# Shaping a minibinder against a DUF1934 protein

The starting design was a helical minibinder of 68 residues, and its target was a DUF1934 domain-containing protein from Bacillota.

Target sequence: MTKDVLVTVKGLQSMEDGSPPEEVEMVAKGEYYYKNGHHYIFYNETIEGFTEQNRNSIKISENSVEVKKKGLTNMQMIFEEQKKNISYYATPFGNLQMGIAATNIDIKEQEKSLELCIDYALEINGEHAADCQIAVSVKEKNSGEFSLNI

Starting binder: GGFLGALVLAYLLYNNPKAIEKVEKYYHNPKAIKEMKKIIKDYPNDKKKFFKAMFKVWKKYFLPKRQQ

The predicted pose of the binder on its target:
């Protein structure tokens, strides 16, 4: 897989309040590296109305996935199947400590793409807050032409 | 961004409503800020309605465009 990639991040979240599940999708240009058995994905994130960007990284290892965000907000999440890890989310507006309990991590590698899917439960203040799924699709920029051409 | 960011922001604002003043310094969308301030005023003690209303604001103003 080439260094220059298209990163698609999809989230599906279900809250206990009876609300319908929410689906969120983001597409960004990014960078991909494979080194020492690890996959590294980097991309920037801009939200309308904010002037600052977050730099995001995803490190995929044999038994874990690390997601980091640095910028206006700072966060690190570590996903390990059947384990709960503590995550810290820091913002100019306050800080929050969370529990991340990954139940399934699926990785599909192909010559020109990589797909990652994580199911996890989110805890805040010791209380269950949401059931979440994050799907990350990494594709060579050339290959994006036939998946997005319609 | 994303759902996690929205959930974190809702928790921060519910626990400390004055944090909206800091959000306003960084976020330049007057319509979104006005709606969040109204939610803070309307539902200070109703967590369920507060979070539901905040997620509607997030969905309306903060979500990336989807390609169709």

The binder's F3, L4, L7 and V8 lay on a largely hydrophobic surface that included target M15, M77, Y89 and L122. Helix 2 met the target loops bearing F50 and F93, while helix 4 reached target E22 and V24. Every structure and effect on binding here was computed from a model's prediction, and none was measured.

Each variant was compared with the working design, the best so far. Residues belong to the binder unless marked as the target's.

## 1. Y27D + H28S + P64K

Y27 rested on target G49 and F50, H28 grazed target G49, and P64 had no persistent contact. With these substitutions, predicted binding stayed put. D27 only brushed target F50 and S28 remained peripheral, while K64 formed a salt bridge with target E48. That gain may have offset the lost ring packing, or neither mattered much.

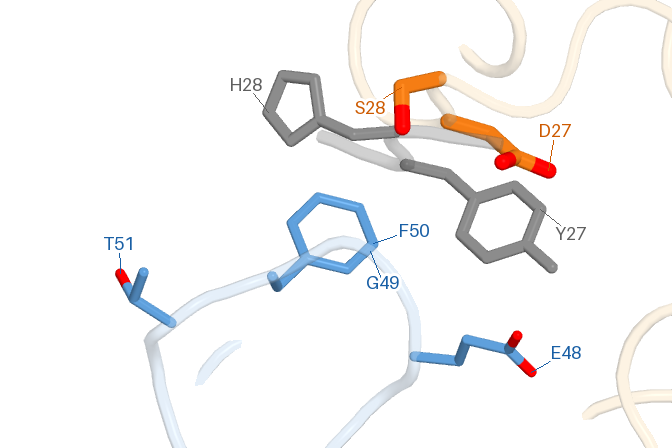
Y27D and H28S beside target E48, G49, F50 and T51, with old side chains gray, new ones orange and target residues blue. The close-ups each come from a single predicted structure, whose polar contacts are dashed; the text counts only contacts that most of the models share.

## 2. G1N + L12A + K22A

G1 lightly touched target E45, I47 and K69, L12 sat on target G94, and K22 lay against target F93. Carrying these substitutions, the binder was predicted to bind less well than the working design. N1 made only glancing contacts, and both alanines hardly reached the target's F93 loop. Shortening two side chains there probably cost packing, despite new contacts from G5 and L9.

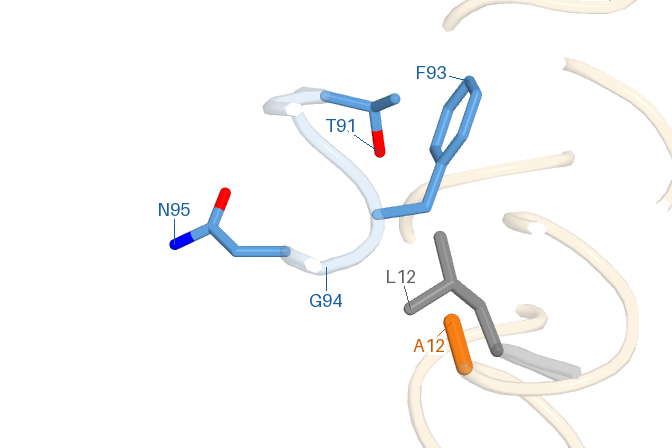
L12A beside target T91, F93, G94 and N95.

## 3. V8I + Y11R + Y27W

V8 packed against target Y89 and L96, Y11 against target I124, and Y27 against target G49 and F50. When evaluated, the combination hurt predicted binding. The model could not place this binder reliably, so contacts offered no explanation. Added bulk or a charge beside hydrophobic residues might have been responsible.

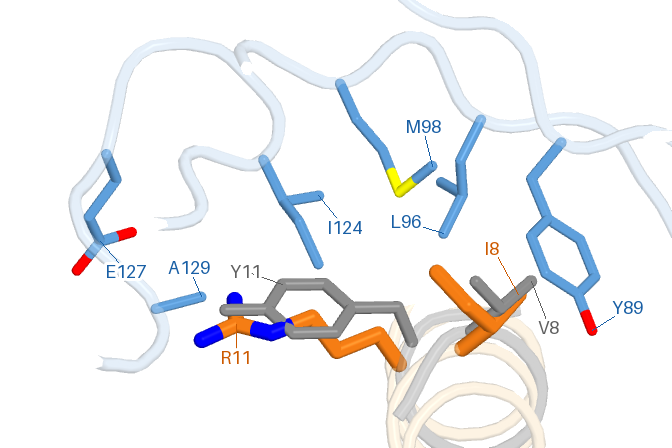
V8I and Y11R among target Y89, L96, M98, I124, E127 and A129.

## 4. L7I + Y27L

L7 touched target M15, L122 and I124, and Y27 covered target G49 and F50. Against the working design, the computed outcome was flat. I7 kept only target L122, while L27 retained the tyrosine's partners. Position 27 apparently did not need an aromatic ring.

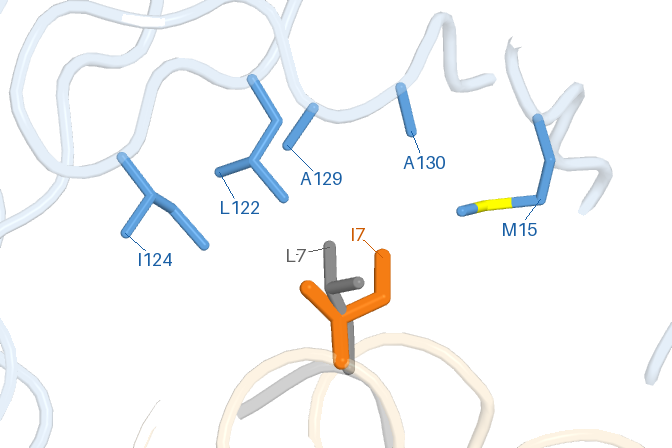
L7I near target M15, L122, I124, A129 and A130.

## 5. Y27A + K48Y + R66M

Y27 lay on target G49 and F50, K48 met target D17, and R66 had no lasting partner. Engineered into the working design, these substitutions preserved predicted binding. A27 still touched target F50, Y48 stayed on target D17, and M66 reached target V27. The tolerance of alanine suggested that Y27 contributed little.

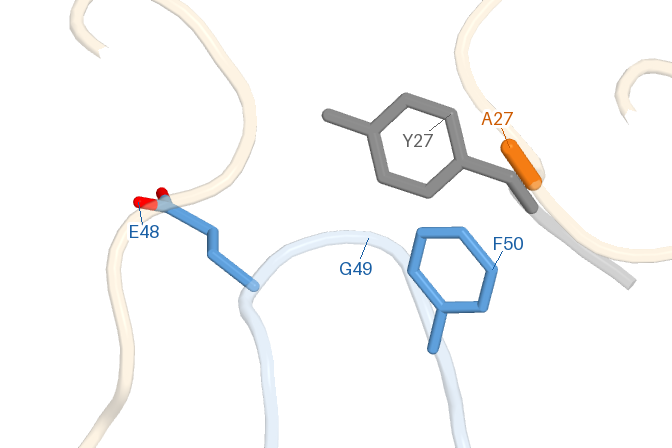
Y27A beside target E48, G49 and F50.

## 6. L9M + P64I

L9 skimmed target F93, and P64 made no regular contact. Predicted binding held level with this pair. M9 settled against target F93 and I64 against target E48. Both contacts were at the margin of the interface, where they may have buried too little surface to matter.

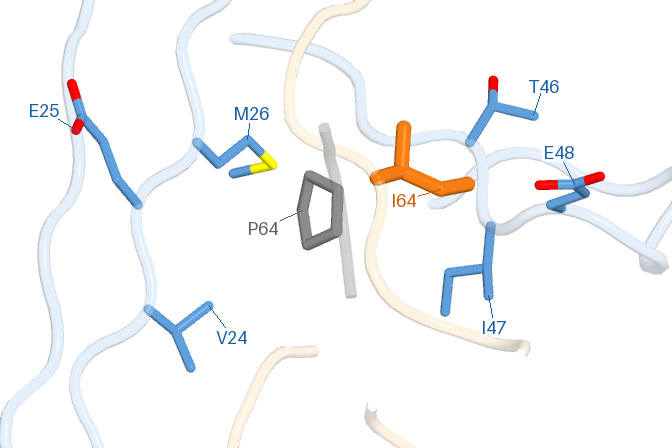
P64I near target V24, E25, M26, T46, I47 and E48.

## 7. L7N + Y26H

L7 packed against target M15, L122 and I124, and Y26 against target F50, L72, P92 and F93. Carrying both substitutions, the binder was about unchanged in modelled binding. N7 kept target L122 and hydrogen-bonded to target Q13, while H26 retained the tyrosine's neighbours. New backbone hydrogen bonds from L63 and K65 to target E48 and T46 may have helped balance the lost hydrophobic contact.

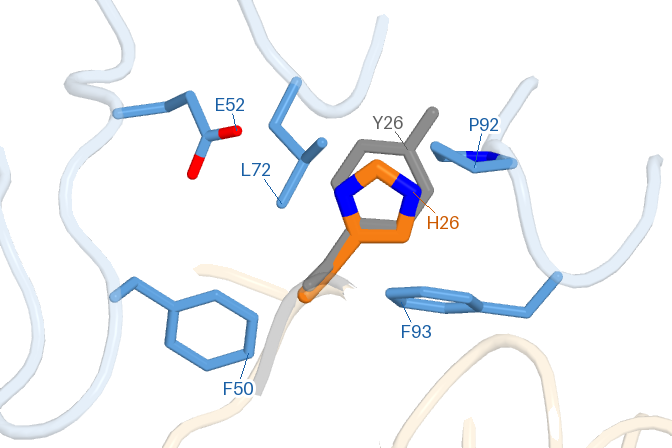
Y26H among target F50, E52, L72, P92 and F93.

## 8. L12I + Y27N

L12 rested on target G94, and Y27 on target G49 and F50. The pair neither helped nor hurt predicted binding. I12 added target F93, and N27 kept the tyrosine's partners. In helix 4, F55 gained target E22 as W58 left target V24, so the changes may have evened out.

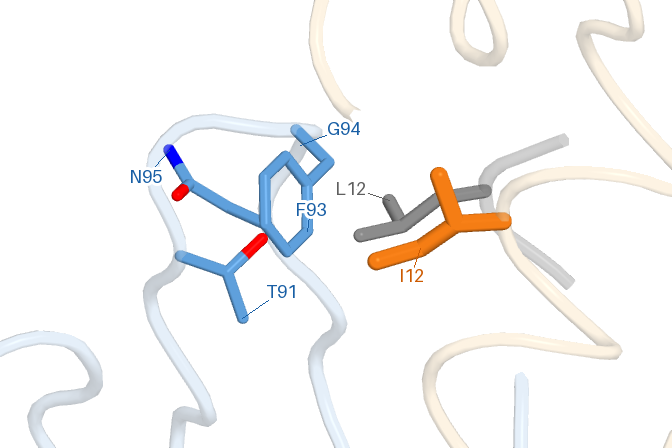
L12I beside target T91, F93, G94 and N95.

## 9. F3L + L4Y + Y26F

F3 touched target Q13, M15, A130 and C132, and L4 touched target M77, Y89 and L122. Y26 lay against target F50, L72, P92 and F93. The computed outcome relative to the working design was negative. No dependable bound structure emerged, leaving the cause uncertain. Y26F removed only a hydroxyl, which made the reshaping of positions 3 and 4 the likelier problem.

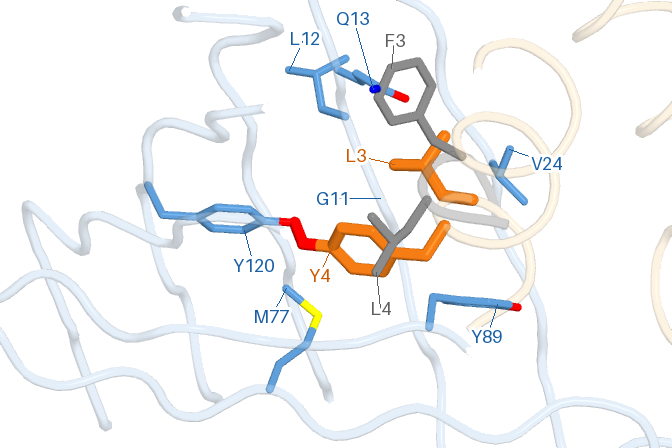
F3L and L4Y among target G11, L12, Q13, V24, M77, Y89 and Y120.

## 10. Y27N + L63F + P64K

Y27 met target G49 and F50, L63 met target V24, and P64 had no stable partner. Introduced together, these substitutions tightened predicted binding, and the variant became the working design.

F63 spread across target V24, E25 and M26, K64 lay against target E48, and N27 kept its predecessor's partners. The F62 backbone also hydrogen-bonded to that of target E48. Y27N and P64K had each appeared in neutral variants, so the broad phenylalanine ring was a plausible contributor, perhaps aided by removing a proline that constrained the backbone.

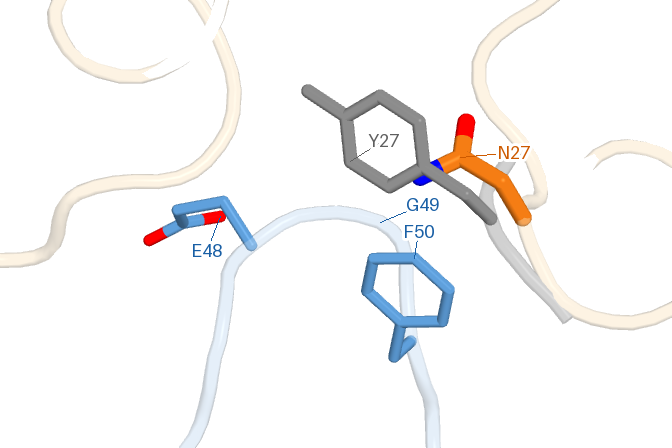
Y27N beside target E48, G49 and F50.

## 11. I20V + Y26K

I20 made no sustained target contact, while Y26 now packed against target F50, P92 and F93. With this pair, predicted binding went up, and both substitutions were carried forward.

V20 stayed clear of the target. K26 kept the packing and added a salt bridge to target E52, and N27 gained a hydrogen bond to the target E48 backbone. Lysine probably suited the site because its hydrocarbon stem could lie against the rings while its charged tip reached the glutamate. A contribution from I20V could not be excluded.

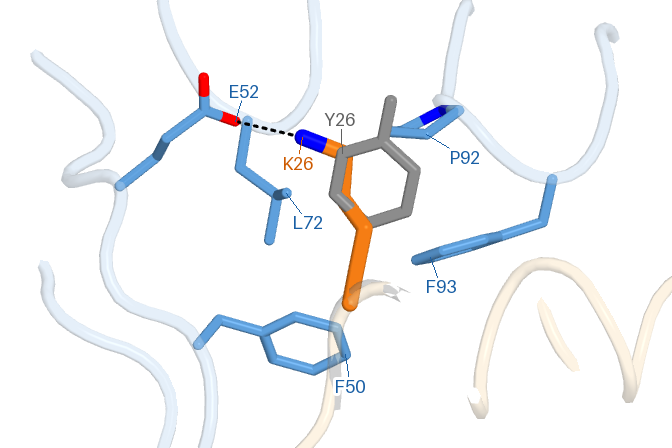
Y26K among target F50, E52, L72, P92 and F93.

## 12. N27Y + F62L

N27 touched target G49 and F50 and hydrogen-bonded to the target E48 backbone. F62 packed against target F50 and made its own backbone bond to target E48. Carrying these substitutions, the binder was severely impaired in predicted binding.

Y27 kept the packing but lost the hydrogen bond. L62 kept its backbone bond but met target I47 instead of F50, and K26 also left target F50. Since position 27 had tolerated many side chains, losing the F62 ring may have been the greater cost.

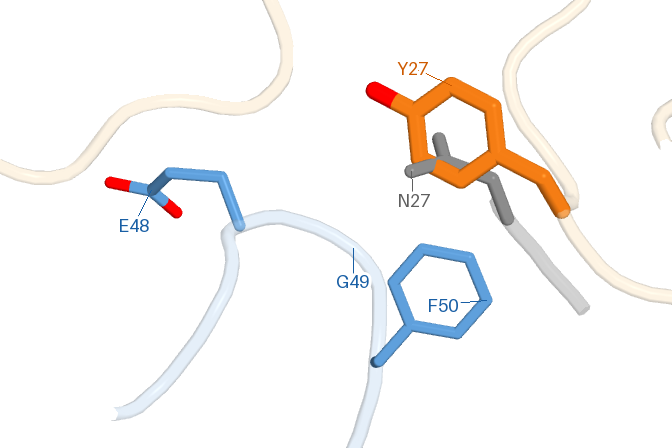
N27Y beside target E48, G49 and F50.

## 13. A6G + L12I

A6 had no consistent target contact, and L12 lay on target G94 and N95. On evaluation, the pair helped predicted binding and entered the working design.

G6 remained out of contact, while I12 nestled against target T91, F93, G94 and L96. F3 shifted toward target V9, and the backbones of G1 and F3 hydrogen-bonded to target Y89 and Q13, respectively. Glycine's flexibility may have let the N-terminus settle. L12I had been part of a neutral pair in variant 8, so any benefit from it seemed to depend on context.

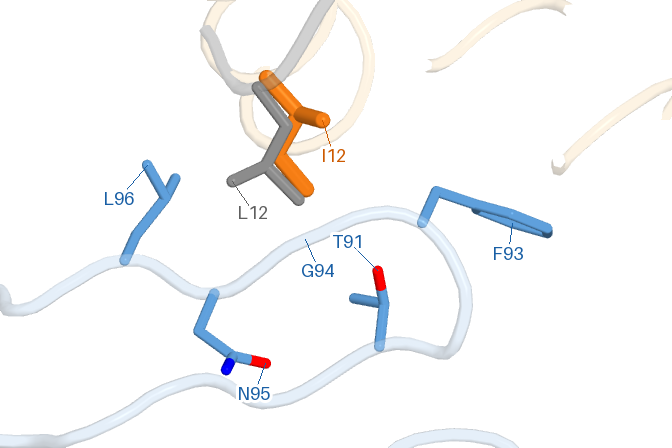
L12I among target T91, F93, G94, N95 and L96.

## 14. F3W + I12R

F3 now sat among target V9, V67, M75, M77 and I134, and I12 against target T91, F93, G94 and L96. The computed outcome was strongly negative compared with the working design.

W3 stayed in the pocket and hydrogen-bonded to target Y120. R12 lost target T91 and F93, and K22 and K26 also came away from target F93. A long, charged side chain at position 12 may have disturbed packing around that loop.

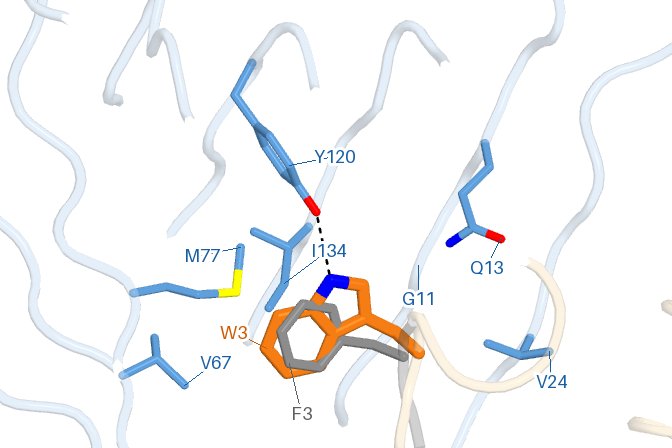
F3W among target G11, Q13, V24, V67, M77, Y120 and I134.

## 15. F3W + F55M

F3 occupied the same hydrophobic pocket, and F55 rested on target E22 and V24. Built into the working design, this pair left predicted binding about the same, and was not kept. W3 again hydrogen-bonded to target Y120, while M55 retained only target E22. The pocket seemed to accept tryptophan, pointing to I12R as the likelier cause of the drop in variant 14.

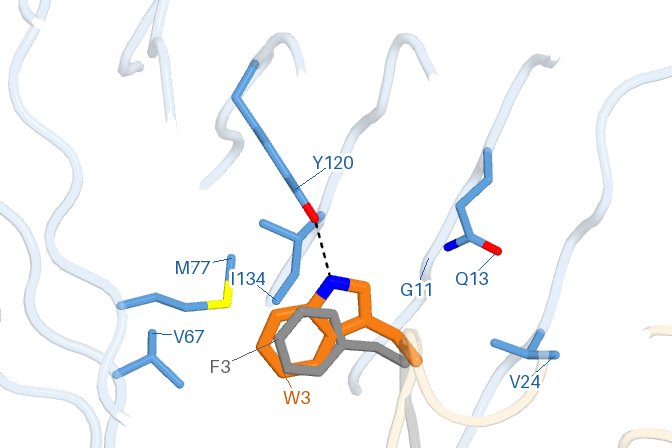
F3W near target G11, Q13, V24, V67, M77, Y120 and I134.

## 16. I12L + K26Y + Q67R

I12 and K26 flanked target F93, with K26 also paired to target E52. Q67 packed against target M26, A28 and E45 and hydrogen-bonded to target V27 and T46. With these substitutions, predicted binding fell sharply.

L12 lost target F93, Y26 lost the salt bridge, and R67 held no lasting contact. F3 also lost part of its pocket. Several anchors appeared to weaken at once, so no single substitution could be blamed.

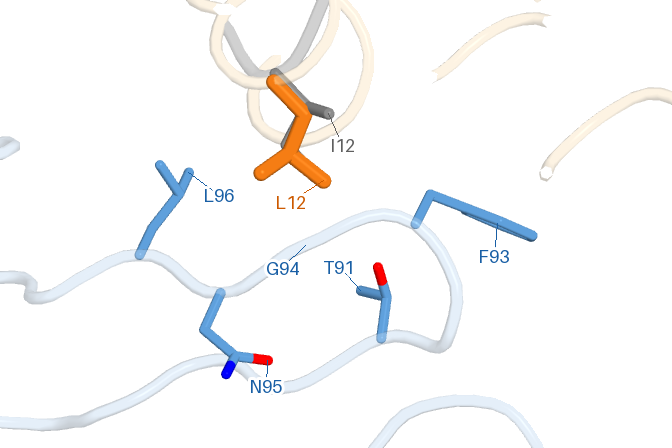
I12L among target T91, F93, G94, N95 and L96.

## 17. V23F + F51I

V23 touched target F93, and F51 touched target M15. Carrying this pair, the binder was essentially unchanged in predicted binding. F23 reached both target F50 and F93, and I51 stayed on target M15. The extra packing may have been offset at the N-terminus, where G1 and F3 lost their backbone hydrogen bonds to the target.

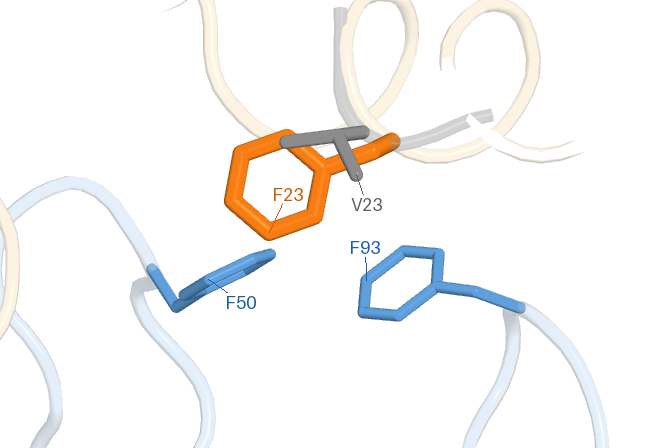
V23F beside target F50 and F93.

## 18. G1Q + I12S + Q67N

The G1 backbone hydrogen-bonded to target Y89, I12 packed against target T91, F93, G94 and L96, and Q67 bridged target V27 and T46. In the evaluation, these substitutions badly hurt predicted binding.

Q1 moved to target E45 and I47, and S12 kept only target F93. N67 preserved most of the glutamine's contacts but lost the hydrogen bond to the target T46 side chain. A small polar residue at position 12 probably left hydrophobic surface uncovered, though the other substitutions may have contributed.

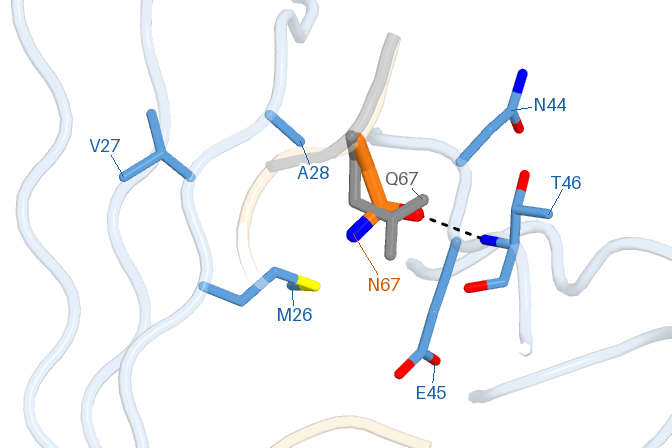
Q67N among target M26, V27, A28, N44, E45 and T46.

## The final design and what the target favors

The best design was variant 13, carrying A6G + L12I + I20V + Y26K + Y27N + L63F + P64K. It was predicted to bind far better than the start, with a confidently modelled interface.

Final binder: GGFLGGLVLAYILYNNPKAVEKVEKKNHNPKAIKEMKKIIKDYPNDKKKFFKAMFKVWKKYFFKKRQQ

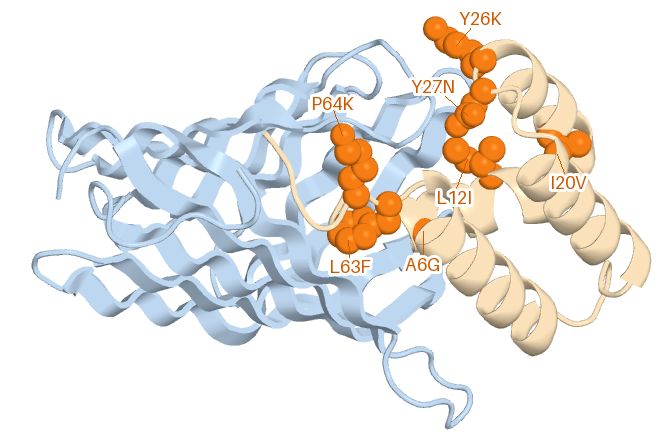
The final complex, with the target pale blue, the binder pale orange and side chains that differ from the start as orange spheres.

The predictions favored an aromatic residue at position 3, in the pocket around target M77 and I134, supported by L4, V8 and Y11 on nearby hydrophobic surface. Around target F93, they favored isoleucine at position 12 and lysine at position 26, which combined packing with a salt bridge to target E52. Position 27 was permissive, although asparagine could hydrogen-bond to the target E48 backbone.

Toward the C-terminus, the favored arrangement placed phenylalanines at positions 62 and 63, against target F50 and the V24 strand respectively, with Q67 hydrogen-bonding to target V27 and T46.

Because substitutions came in groups, the cautions are inferences. The predictions argued against small or charged residues at position 12, losing the ring at 62, arginine at 67, and reshaping positions 3 and 4 together. Extra contact from methionine at 9 or 66, or phenylalanine at 23, came with no predicted gain.